# Tuning a minibinder for a bacterial type 11 methyltransferase

The target is a bacterial methyltransferase, type 11.

Target sequence: MIPLEQHQLEIQKNLRAWKAKPLLQQIYAGFYQQIIALIDRQMPGRIIEIGSGIGNLKQHLPEAISTDLFANPWLDIVCDGYDLPFKNESLSHLVLFDVFHHLEAPNAFLAKAKRVLKPNGRLILFEPFISWSSHPVYGLLHHEPVALNERINFDHSFPPPRDYYAAQGNATRLFFRKETPSWPEQWNVFHAQAFSSFGYLLSGGYSKPALYPASCFEFTELLDGALSHWPRLFGGRCLVGLSPR

Starting binder: MKIIKKIVDIPRKILILITLIGYFGNDDIPDPYKKKDFKTKIKWFLKDYKRIFKVYKKIMKKLDELE

Here is the predicted structure of the unmutated complex.
């Protein structure tokens, strides 16, 4: 019950921040549009979001089935990313928005994801990207560790029980620095884009007040668009699309 | 023309230049798994140019309303 209580307190905090902060809603709408651009809505099968949290993707993609570890009224299914309650090769898409860096055993997850996805299905990850400029922001202004030097568990076994795991650098390490021993034989990476997101980073996200007024948001998007050409220097978010090999 | 509008227009010109250099003068590829051909770069540049134009048109319209 303590893990459920901690989860629900965080959900309520995030819901309050979401309602109070129209800038945050604008930023996340842009993120959801990038995810949706990788979704083939004509592909047969179900679209599943793992770790839906407060459930905002569904507002932009109503056909998505929302899931999380614990029940809430807006969730369709309670499920664990390491134990997906779906038939083999039945899903058209799996979507993880800010969830992959919470997976202590990424290879165990990727094996489960491959099982449930159709052969032409897609796994879509939207994650922090750690660059020269984003490293201090994620390291100093966010509660979750960056963990660029921590050992990643590449075993396929279930991880030991833990109350909390976060390594905001894991998608950067696996898909952009290619620090992985085994998943490339099982997956095609059909999309891997890192881009500047100072509009998001300076917004304070769910936890902190914004450092700029909402009227500046469109300009921050133009600036981020230009800076995205140098993702090693200015990258803040990344979008990764994977398909089963 | 108001000096404020001239000052606000300088970042627009700089953004266009940076975007041009980003597509055509930069070897750092945003998608390390795919390369983009020249026609695709022109298409993306024109899309970005149009977006910059739309945003700055709104800014200039708001500045007109403040007068």
């Amino acid at each position: 019950m303590i893990p459920l209580e901690q989860h629900q307190l965080e959900i309520q905090k995030n819901l309050r921040a979401w309602k109070a902060k129209p800038l945050l809603q604008q930023i996340y709408a842009g993120f959801y549009q990038q995810i949706i651009a990788l979704i083939d809505r004509q592909m047969p099968g179900r679209i599943i979001e793992i770790g839906s949290g407060i459930g905002n993707l569904k507002q932009h993609l109503p056909e998505a089935i929302s899931t999380d570890l614990f029940a809430n009224p807006w969730l369709d299914i309670v499920c664990d990313g390491y134990d997906l309650p779906f038939k083999n090769e039945s899903l058209s898409h799996l979507v993880l928005f800010d969830v992959f860096h919470h997976l202590e055993a990424p290879n165990a997850f990727l094996a489960k994801a491959k099982r449930v996805l159709k052969p032409n299905g897609r796994l879509i990850l939207f994650e922090p990207f750690i660059s020269w400029s984003s490293h201090p922001v994620y390291g100093l202004l966010h509660h979750e560790p960056v963990a660029l030097n921590e050992r990643i568990n590449f075993d396929h076994s279930f991880p030991p029980p833990r109350d909390y795991y976060a390594a905001q650098g894991n998608a950067t390490r696996l898909f952009f620095r290619k620090e992985t021993p085994s998943w490339p034989e099982q997956w095609n990476v059909f999309h891997a884009q890192a881009f500047s997101s100072f509009g998001y980073l300076l917004s304070g996200g769910y936890s902190k007040p914004a450092l700029y007024p909402a009227s500046c948001f469109e300009f921050t998007e133009l600036l981020d668009g230009a800076l995205s050409h140098w993702p090693r220097l200015f990258g803040g978010r990344c979008l990764v699309g994977l398909s089963p090999r | 023309m108001k000096i404020i509008k001239k000052i606000v227009d300088i970042p627009r010109k700089i953004l266009i230049l940076i975007t041009l250099i980003g597509y055509f003068g930069n070897d750092d590829i945003p998608d390390p798994y795919k390369k983009k051909d020249f026609k695709t770069k022109i298409k993306w540049f024109l899309k970005d140019y149009k977006r910059i134009f739309k945003v700055y048109k709104k800014i200039m319209k708001k500045l007109d309303e403040l007068e």

All structures and binding outcomes here are computational predictions, and none has been measured.

## The binder's loop and the surface around target H229

The first candidate swaps D to Y at position 28, D to N at position 48 and Y to W at position 56. In the starting binder, which is the initial baseline, loop residue D28 forms a salt bridge with target R232. On helix 2, D48 grazes target H229, and Y56 rests on target F219 and L222. Do these swaps compromise predicted binding?

Result: Yes, predicted binding is compromised. The candidate has no reliable placement on the target, so contacts cannot show which swap is responsible.

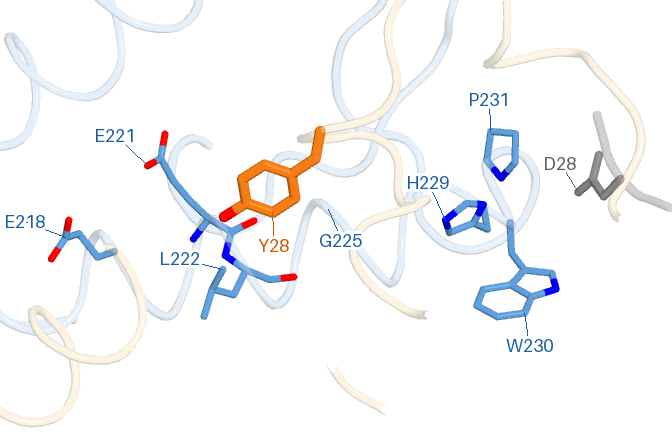
D to Y at position 28, overlaid on the baseline pose, with the old side chain gray, the new one orange and target residues, including H229, W230 and P231, blue. Only one of the repeated predictions is pictured each time, with dashes for its possible hydrogen bonds; the text counts only contacts that most of the models share.

Binder Y23, on helix 1, lies against target H229, while loop residue N26 hydrogen-bonds to target W230 and the backbone of H229. Would a candidate with Y to F at position 23 and N to H at position 26 be expected to bind less well?

Result: Yes, far less well, and its modelled position is uncertain. Losing the tyrosine hydroxyl or asparagine's hydrogen-bonding geometry could each contribute.

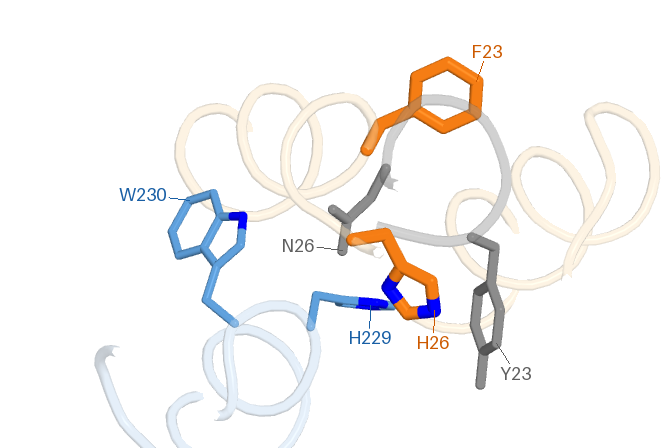
Y to F at position 23 and N to H at position 26, beside target H229 and W230.

Binder T19, on helix 1, only brushes target A226 and H229. With T to H at position 19, would the modelled binder hold on more firmly?

Result: Yes, far more firmly in the prediction, and this becomes the baseline. H19 packs against target G225 and A226 and hydrogen-bonds to H229, while binder R51 gains a hydrogen bond to the backbone of target E221. The histidine ring probably fills the space over these small residues while offering a polar partner to target H229.

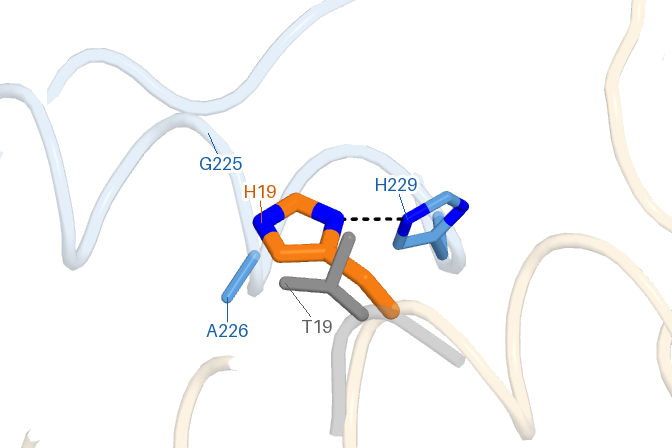
T to H at position 19, with target G225, A226 and H229.

Binder N26 now hydrogen-bonds to the backbone of target H229, P32 in the loop skims target A192, and Y56 leans on target L222. Do N to S at position 26, P to I at position 32 and Y to Q at position 56 weaken predicted binding?

Result: Yes, severely. None of the new residues keeps a stable contact, and binder R51 trades its hydrogen bond for packing against target L222. Serine may be too short to replace asparagine, but the swaps' effects cannot be separated.

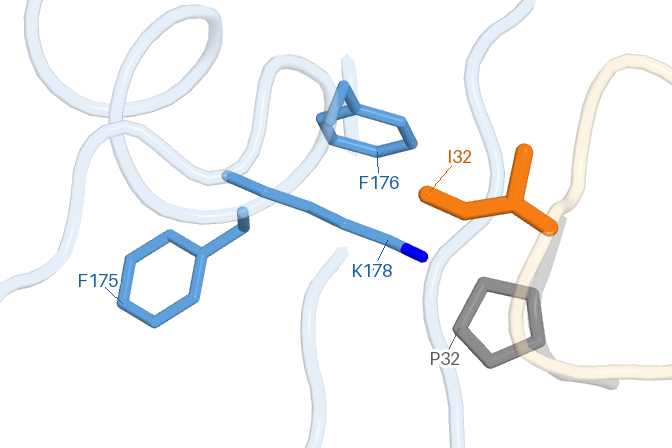
P to I at position 32, with the earlier binder overlaid on the new pose near target F175, F176 and K178.

Binder Y23 still sits against target H229. Would R in its place, the single swap Y to R at position 23, be expected to bind less well?

Result: Yes, less well. R23 also packs against target H229, and binder R51 again exchanges its hydrogen bond for contact with target L222. An aromatic ring may suit the target's histidine better than a flexible, charged chain.

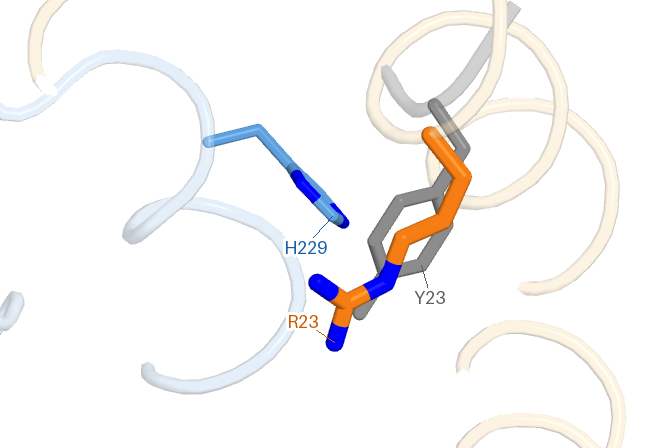
Y to R at position 23, beside target H229.

In the binder's loop, D28 pairs with target R232 and D31 rests on target A192. With D to E at position 28 and D to N at position 31, would the predicted hold be firmer?

Result: No, about as firm as before, and the baseline stays. E28 loses the salt bridge, and N31 only grazes target A192. Neither original contact seems essential, perhaps because water competes for these charged groups.

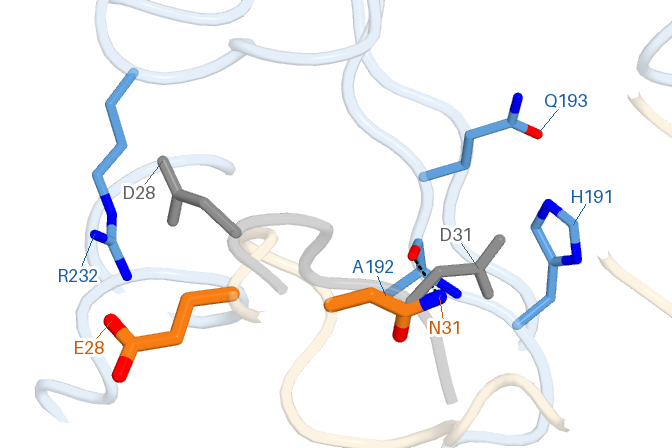
D to E at position 28 and D to N at position 31, near target A192, Q193 and R232.

## The target helix from F219 to H229 and its surroundings

On binder helix 1, P11 touches target F219, and I18 lies against target A226 and W230. Do P to I at position 11 and I to L at position 18 compromise predicted binding?

Result: They don't; they strengthen it, and both enter the baseline. Each position keeps its partners, binder I21 gains contact with target W230, and binder R51 loses its hydrogen bond. Removing proline may steady the helix, or leucine may fit better; neither swap is tested alone.

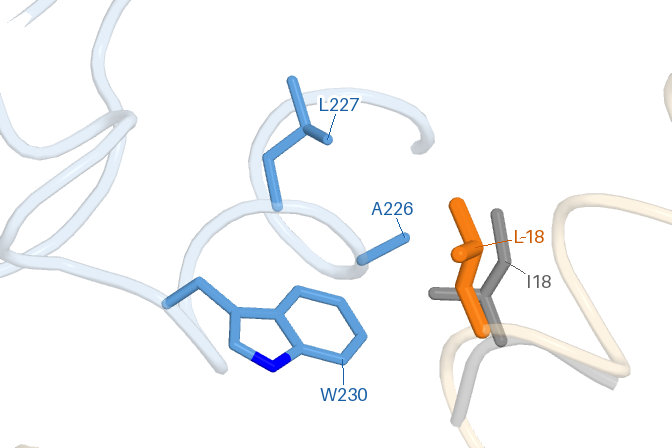
I to L at position 18, with target A226, L227 and W230.

Binder Y23 meets target H229, D31 skims target A192 and Q193, and V55 on helix 2 packs against target E218 and L222. Would a candidate with Y to Q at position 23, D to R at position 31 and V to K at position 55 be predicted to bind less well?

Result: Yes, far less well, with no dependable pose. Lost aromatic and nonpolar packing is a plausible cause, as is the added positive charge.

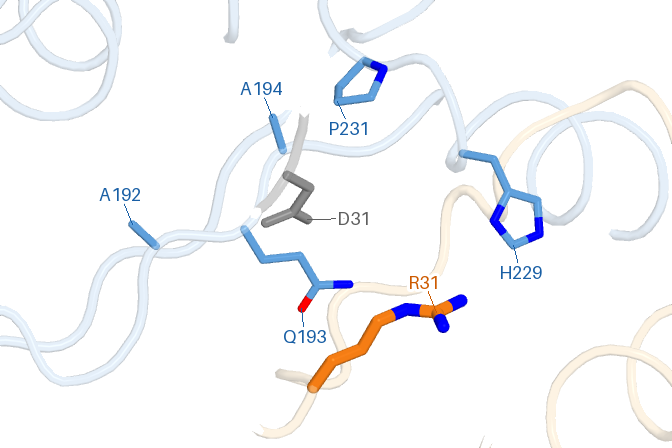
D to R at position 31, overlaid on the baseline pose near target A192, Q193 and A194.

Binder P30, in the loop, rests on target P231, and I52 on helix 2 presses against target L222. With P to T at position 30 and I to S at position 52, would the modelled binder hold on more firmly?

Result: No, less firmly. T30 only brushes target Q193, and S52 hardly reaches target L222. Binder L15, I29 and P32 gain contacts with target A226, H229 and A192 respectively, apparently too little to offset the lost packing.

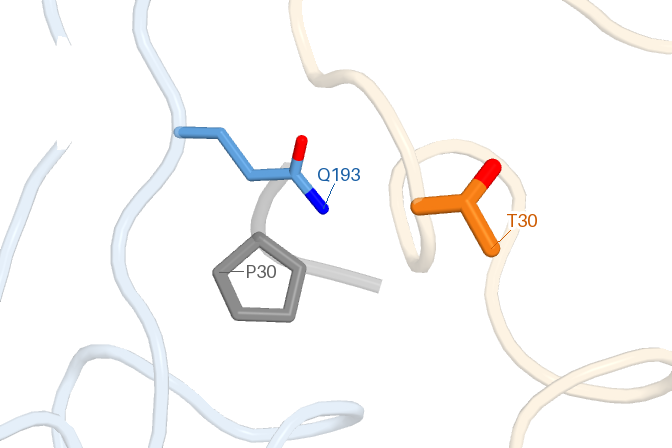
P to T at position 30, with the earlier binder overlaid on the new pose near target Q193.

Binder H19 covers target G225 and A226 and hydrogen-bonds to H229. Does H to I at position 19 compromise predicted binding?

Result: Yes, greatly. I19 retains only target A226, and binder L15 loses target L222. Binder G22 gains a backbone hydrogen bond to target H229, and binder R51 a salt bridge with target E221, without making up the difference. Threonine and isoleucine both fare far worse than histidine here, suggesting that its flat, polar ring matters.

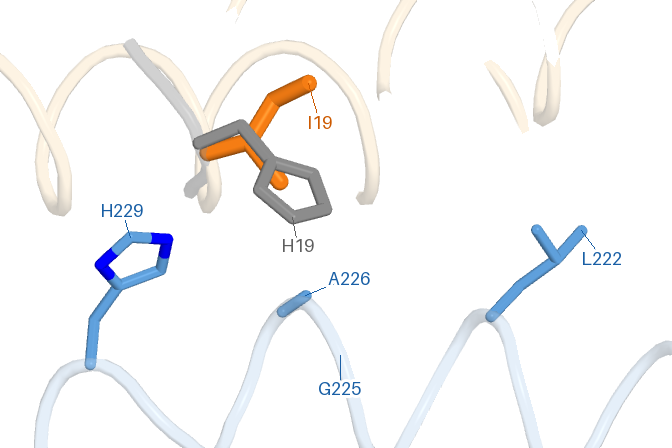
H to I at position 19, with target L222, G225, A226 and H229.

Binder D31 lightly touches target A192 and Q193, while I52 sits on target L222. Would a candidate with D to N at position 31 and I to A at position 52 be expected to bind less well?

Result: Yes, less well. N31 has no lasting contact, though A52 still meets target L222. Since N31 appears in an earlier neutral candidate, alanine's smaller surface is the likelier cause.

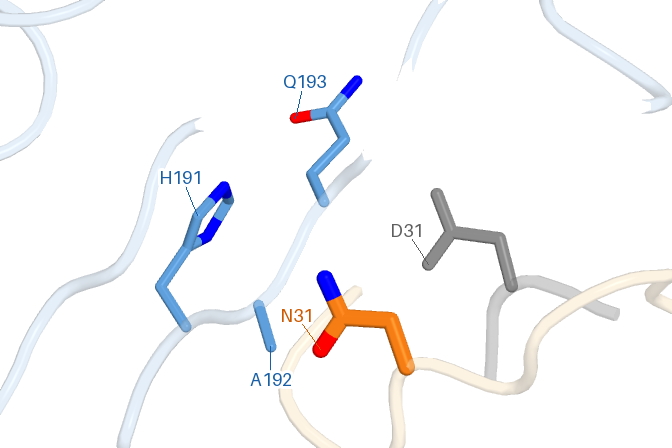
D to N at position 31, with the earlier binder overlaid on the new pose near target H191, A192 and Q193.

## The helices between target E218 and W230

Binder I21, on helix 1, contacts target W230. On helix 2, W44 has no stable target partner and K58 forms a salt bridge with target E218. With I to L at position 21, W to L at position 44 and K to R at position 58, would the predicted hold be firmer?

Result: No, far less firm. The candidate cannot be placed reliably, so contacts do not explain the drop.

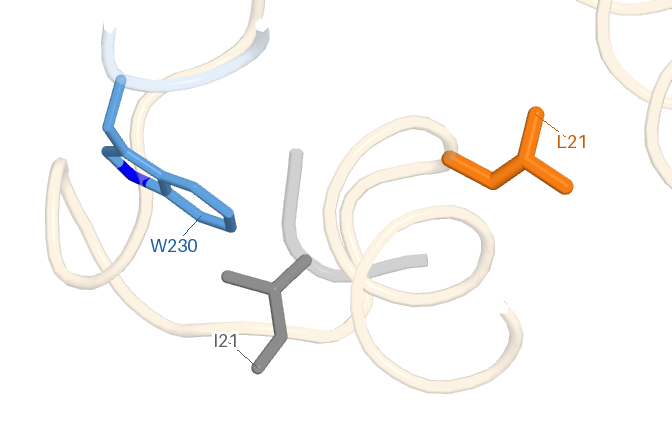
I to L at position 21, overlaid on the baseline pose beside target W230.

Binder G22, on helix 1, grazes target H229 and W230, while K58 pairs with target E218. Do G to L at position 22 and K to R at position 58 compromise predicted binding?

Result: Yes, severely. The binder adopts a different pose, with L22 against target R232 and L233 and R58 lacking a steady partner. Glycine may allow a close approach that leucine blocks, although R58 also appears in the previous candidate and could contribute.

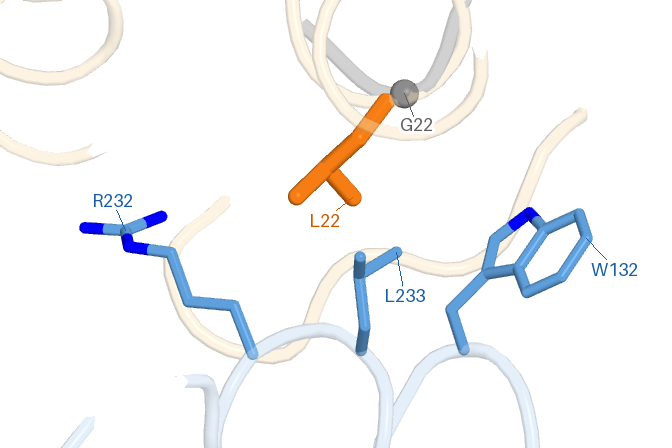
G to L at position 22, with the earlier binder overlaid on the new pose near target W132, R232 and L233.

Binder H19 engages target G225, A226 and H229, Y23 also meets target H229, and I52 contacts target L222. Would a candidate with H to T at position 19, Y to T at position 23 and I to Y at position 52 be predicted to bind less well?

Result: Yes, far less well, and no trustworthy pose emerges. Undoing the favorable histidine swap probably contributes, and the other changes may add to the loss.

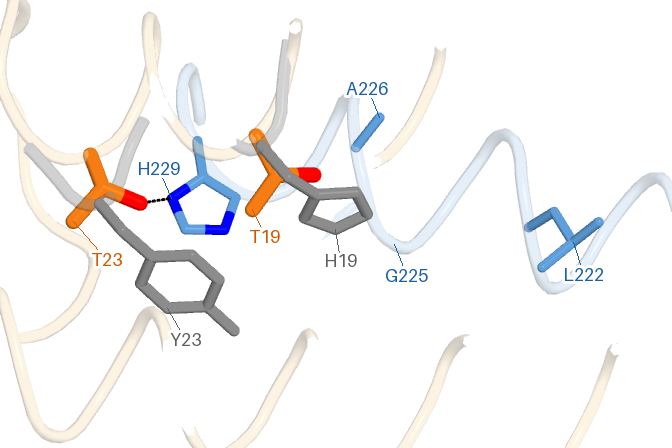
H to T at position 19 and Y to T at position 23, with target L222, G225, A226 and H229.

Binder L15, on helix 1, nestles against target L222 and L223, and V55 against target E218 and L222. With L to W at position 15 and V to K at position 55, would the modelled binder hold on more firmly?

Result: No, far less firmly. W15 keeps leucine's partners, adds target A226 and hydrogen-bonds to the backbone of target L222, while K55 forms a salt bridge with target E218. However, binder H19 loses target G225, I52 loses target L222, and K58 loses its salt bridge. The larger side chains seem to gain contacts at their neighbors' expense.

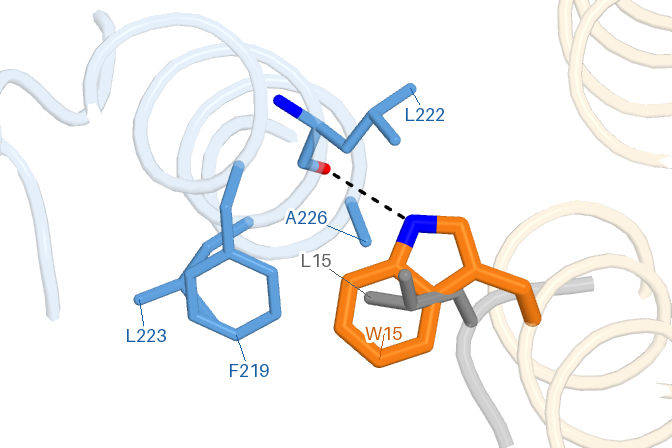
L to W at position 15, with target F219, L222, L223 and A226.

## The rim of the interface

In the binder's loop, Y33 lies on target A192 and K34 brushes target S228 and H229. Do Y to F at position 33 and K to E at position 34 compromise predicted binding?

Result: Yes, predicted binding weakens. Neither new residue stays in contact with the target. The missing hydroxyl or the reversed charge may unsettle the loop.

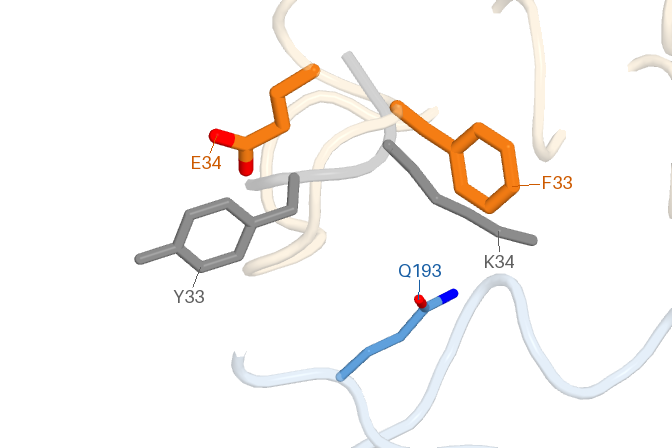
Y to F at position 33 and K to E at position 34, with the earlier binder overlaid on the new pose near target Q193.

Binder R12, on helix 1, and W44 have no stable target contacts, while I21 rests on target W230. Would a candidate with R to F at position 12, I to V at position 21 and W to E at position 44 be expected to bind less well?

Result: No, it is predicted to bind better, and it becomes the baseline. F12 packs against target L222, V21 keeps target W230, and E44 has no steady target partner. Phenylalanine plausibly extends the nonpolar face, though no candidate isolates its effect.

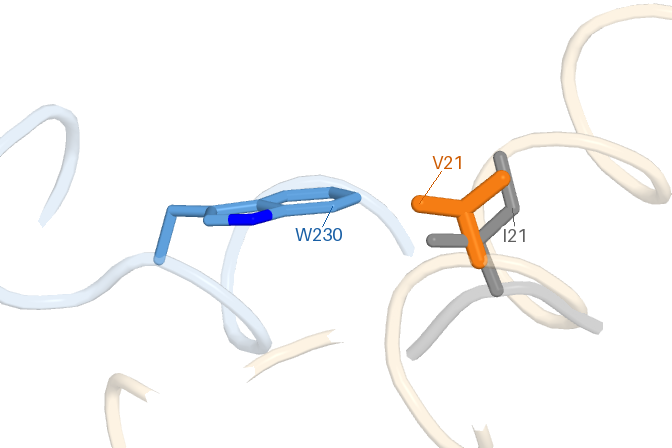
I to V at position 21, beside target W230.

## The whole interface

The best design overall carries I11, F12, L18, H19, V21 and E44. It has a confidently modelled interface and is predicted to bind far better than the start.

Final binder: MKIIKKIVDIIFKILILLHLVGYFGNDDIPDPYKKKDFKTKIKEFLKDYKRIFKVYKKIMKKLDELE

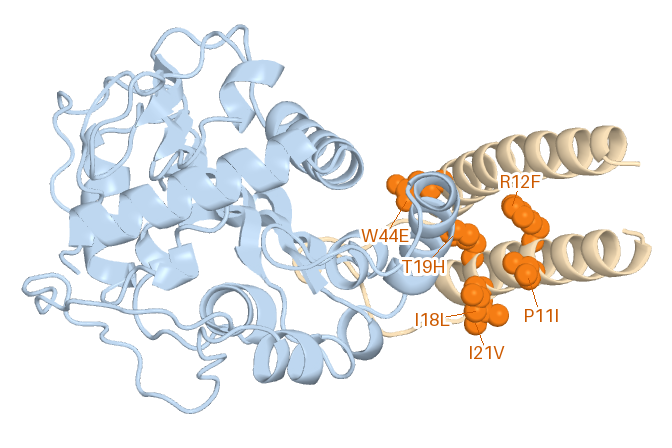
The final complex, with the target pale blue, the binder pale orange and side chains that differ from the start as orange spheres.

The predictions most clearly favor histidine at binder position 19, where it covers target G225 and A226 and hydrogen-bonds to H229. Around it, they favor a nonpolar face: binder I11 on target F219, binder F12, L15, I52 and V55 around target L222, and binder L18 and V21 on target W230. Tyrosine is preferred to arginine at position 23.

With less certainty, because the swaps come in groups, they favor keeping binder G22 small, N26 and Y33 able to hydrogen-bond to the backbones of target H229 and F175, and K58 paired with target E218. The salt bridge from binder D28 appears dispensable. The changes to avoid are threonine or isoleucine at position 19 and, more tentatively, a small residue at 52, added bulk at 15 or 22, and lysine at 55.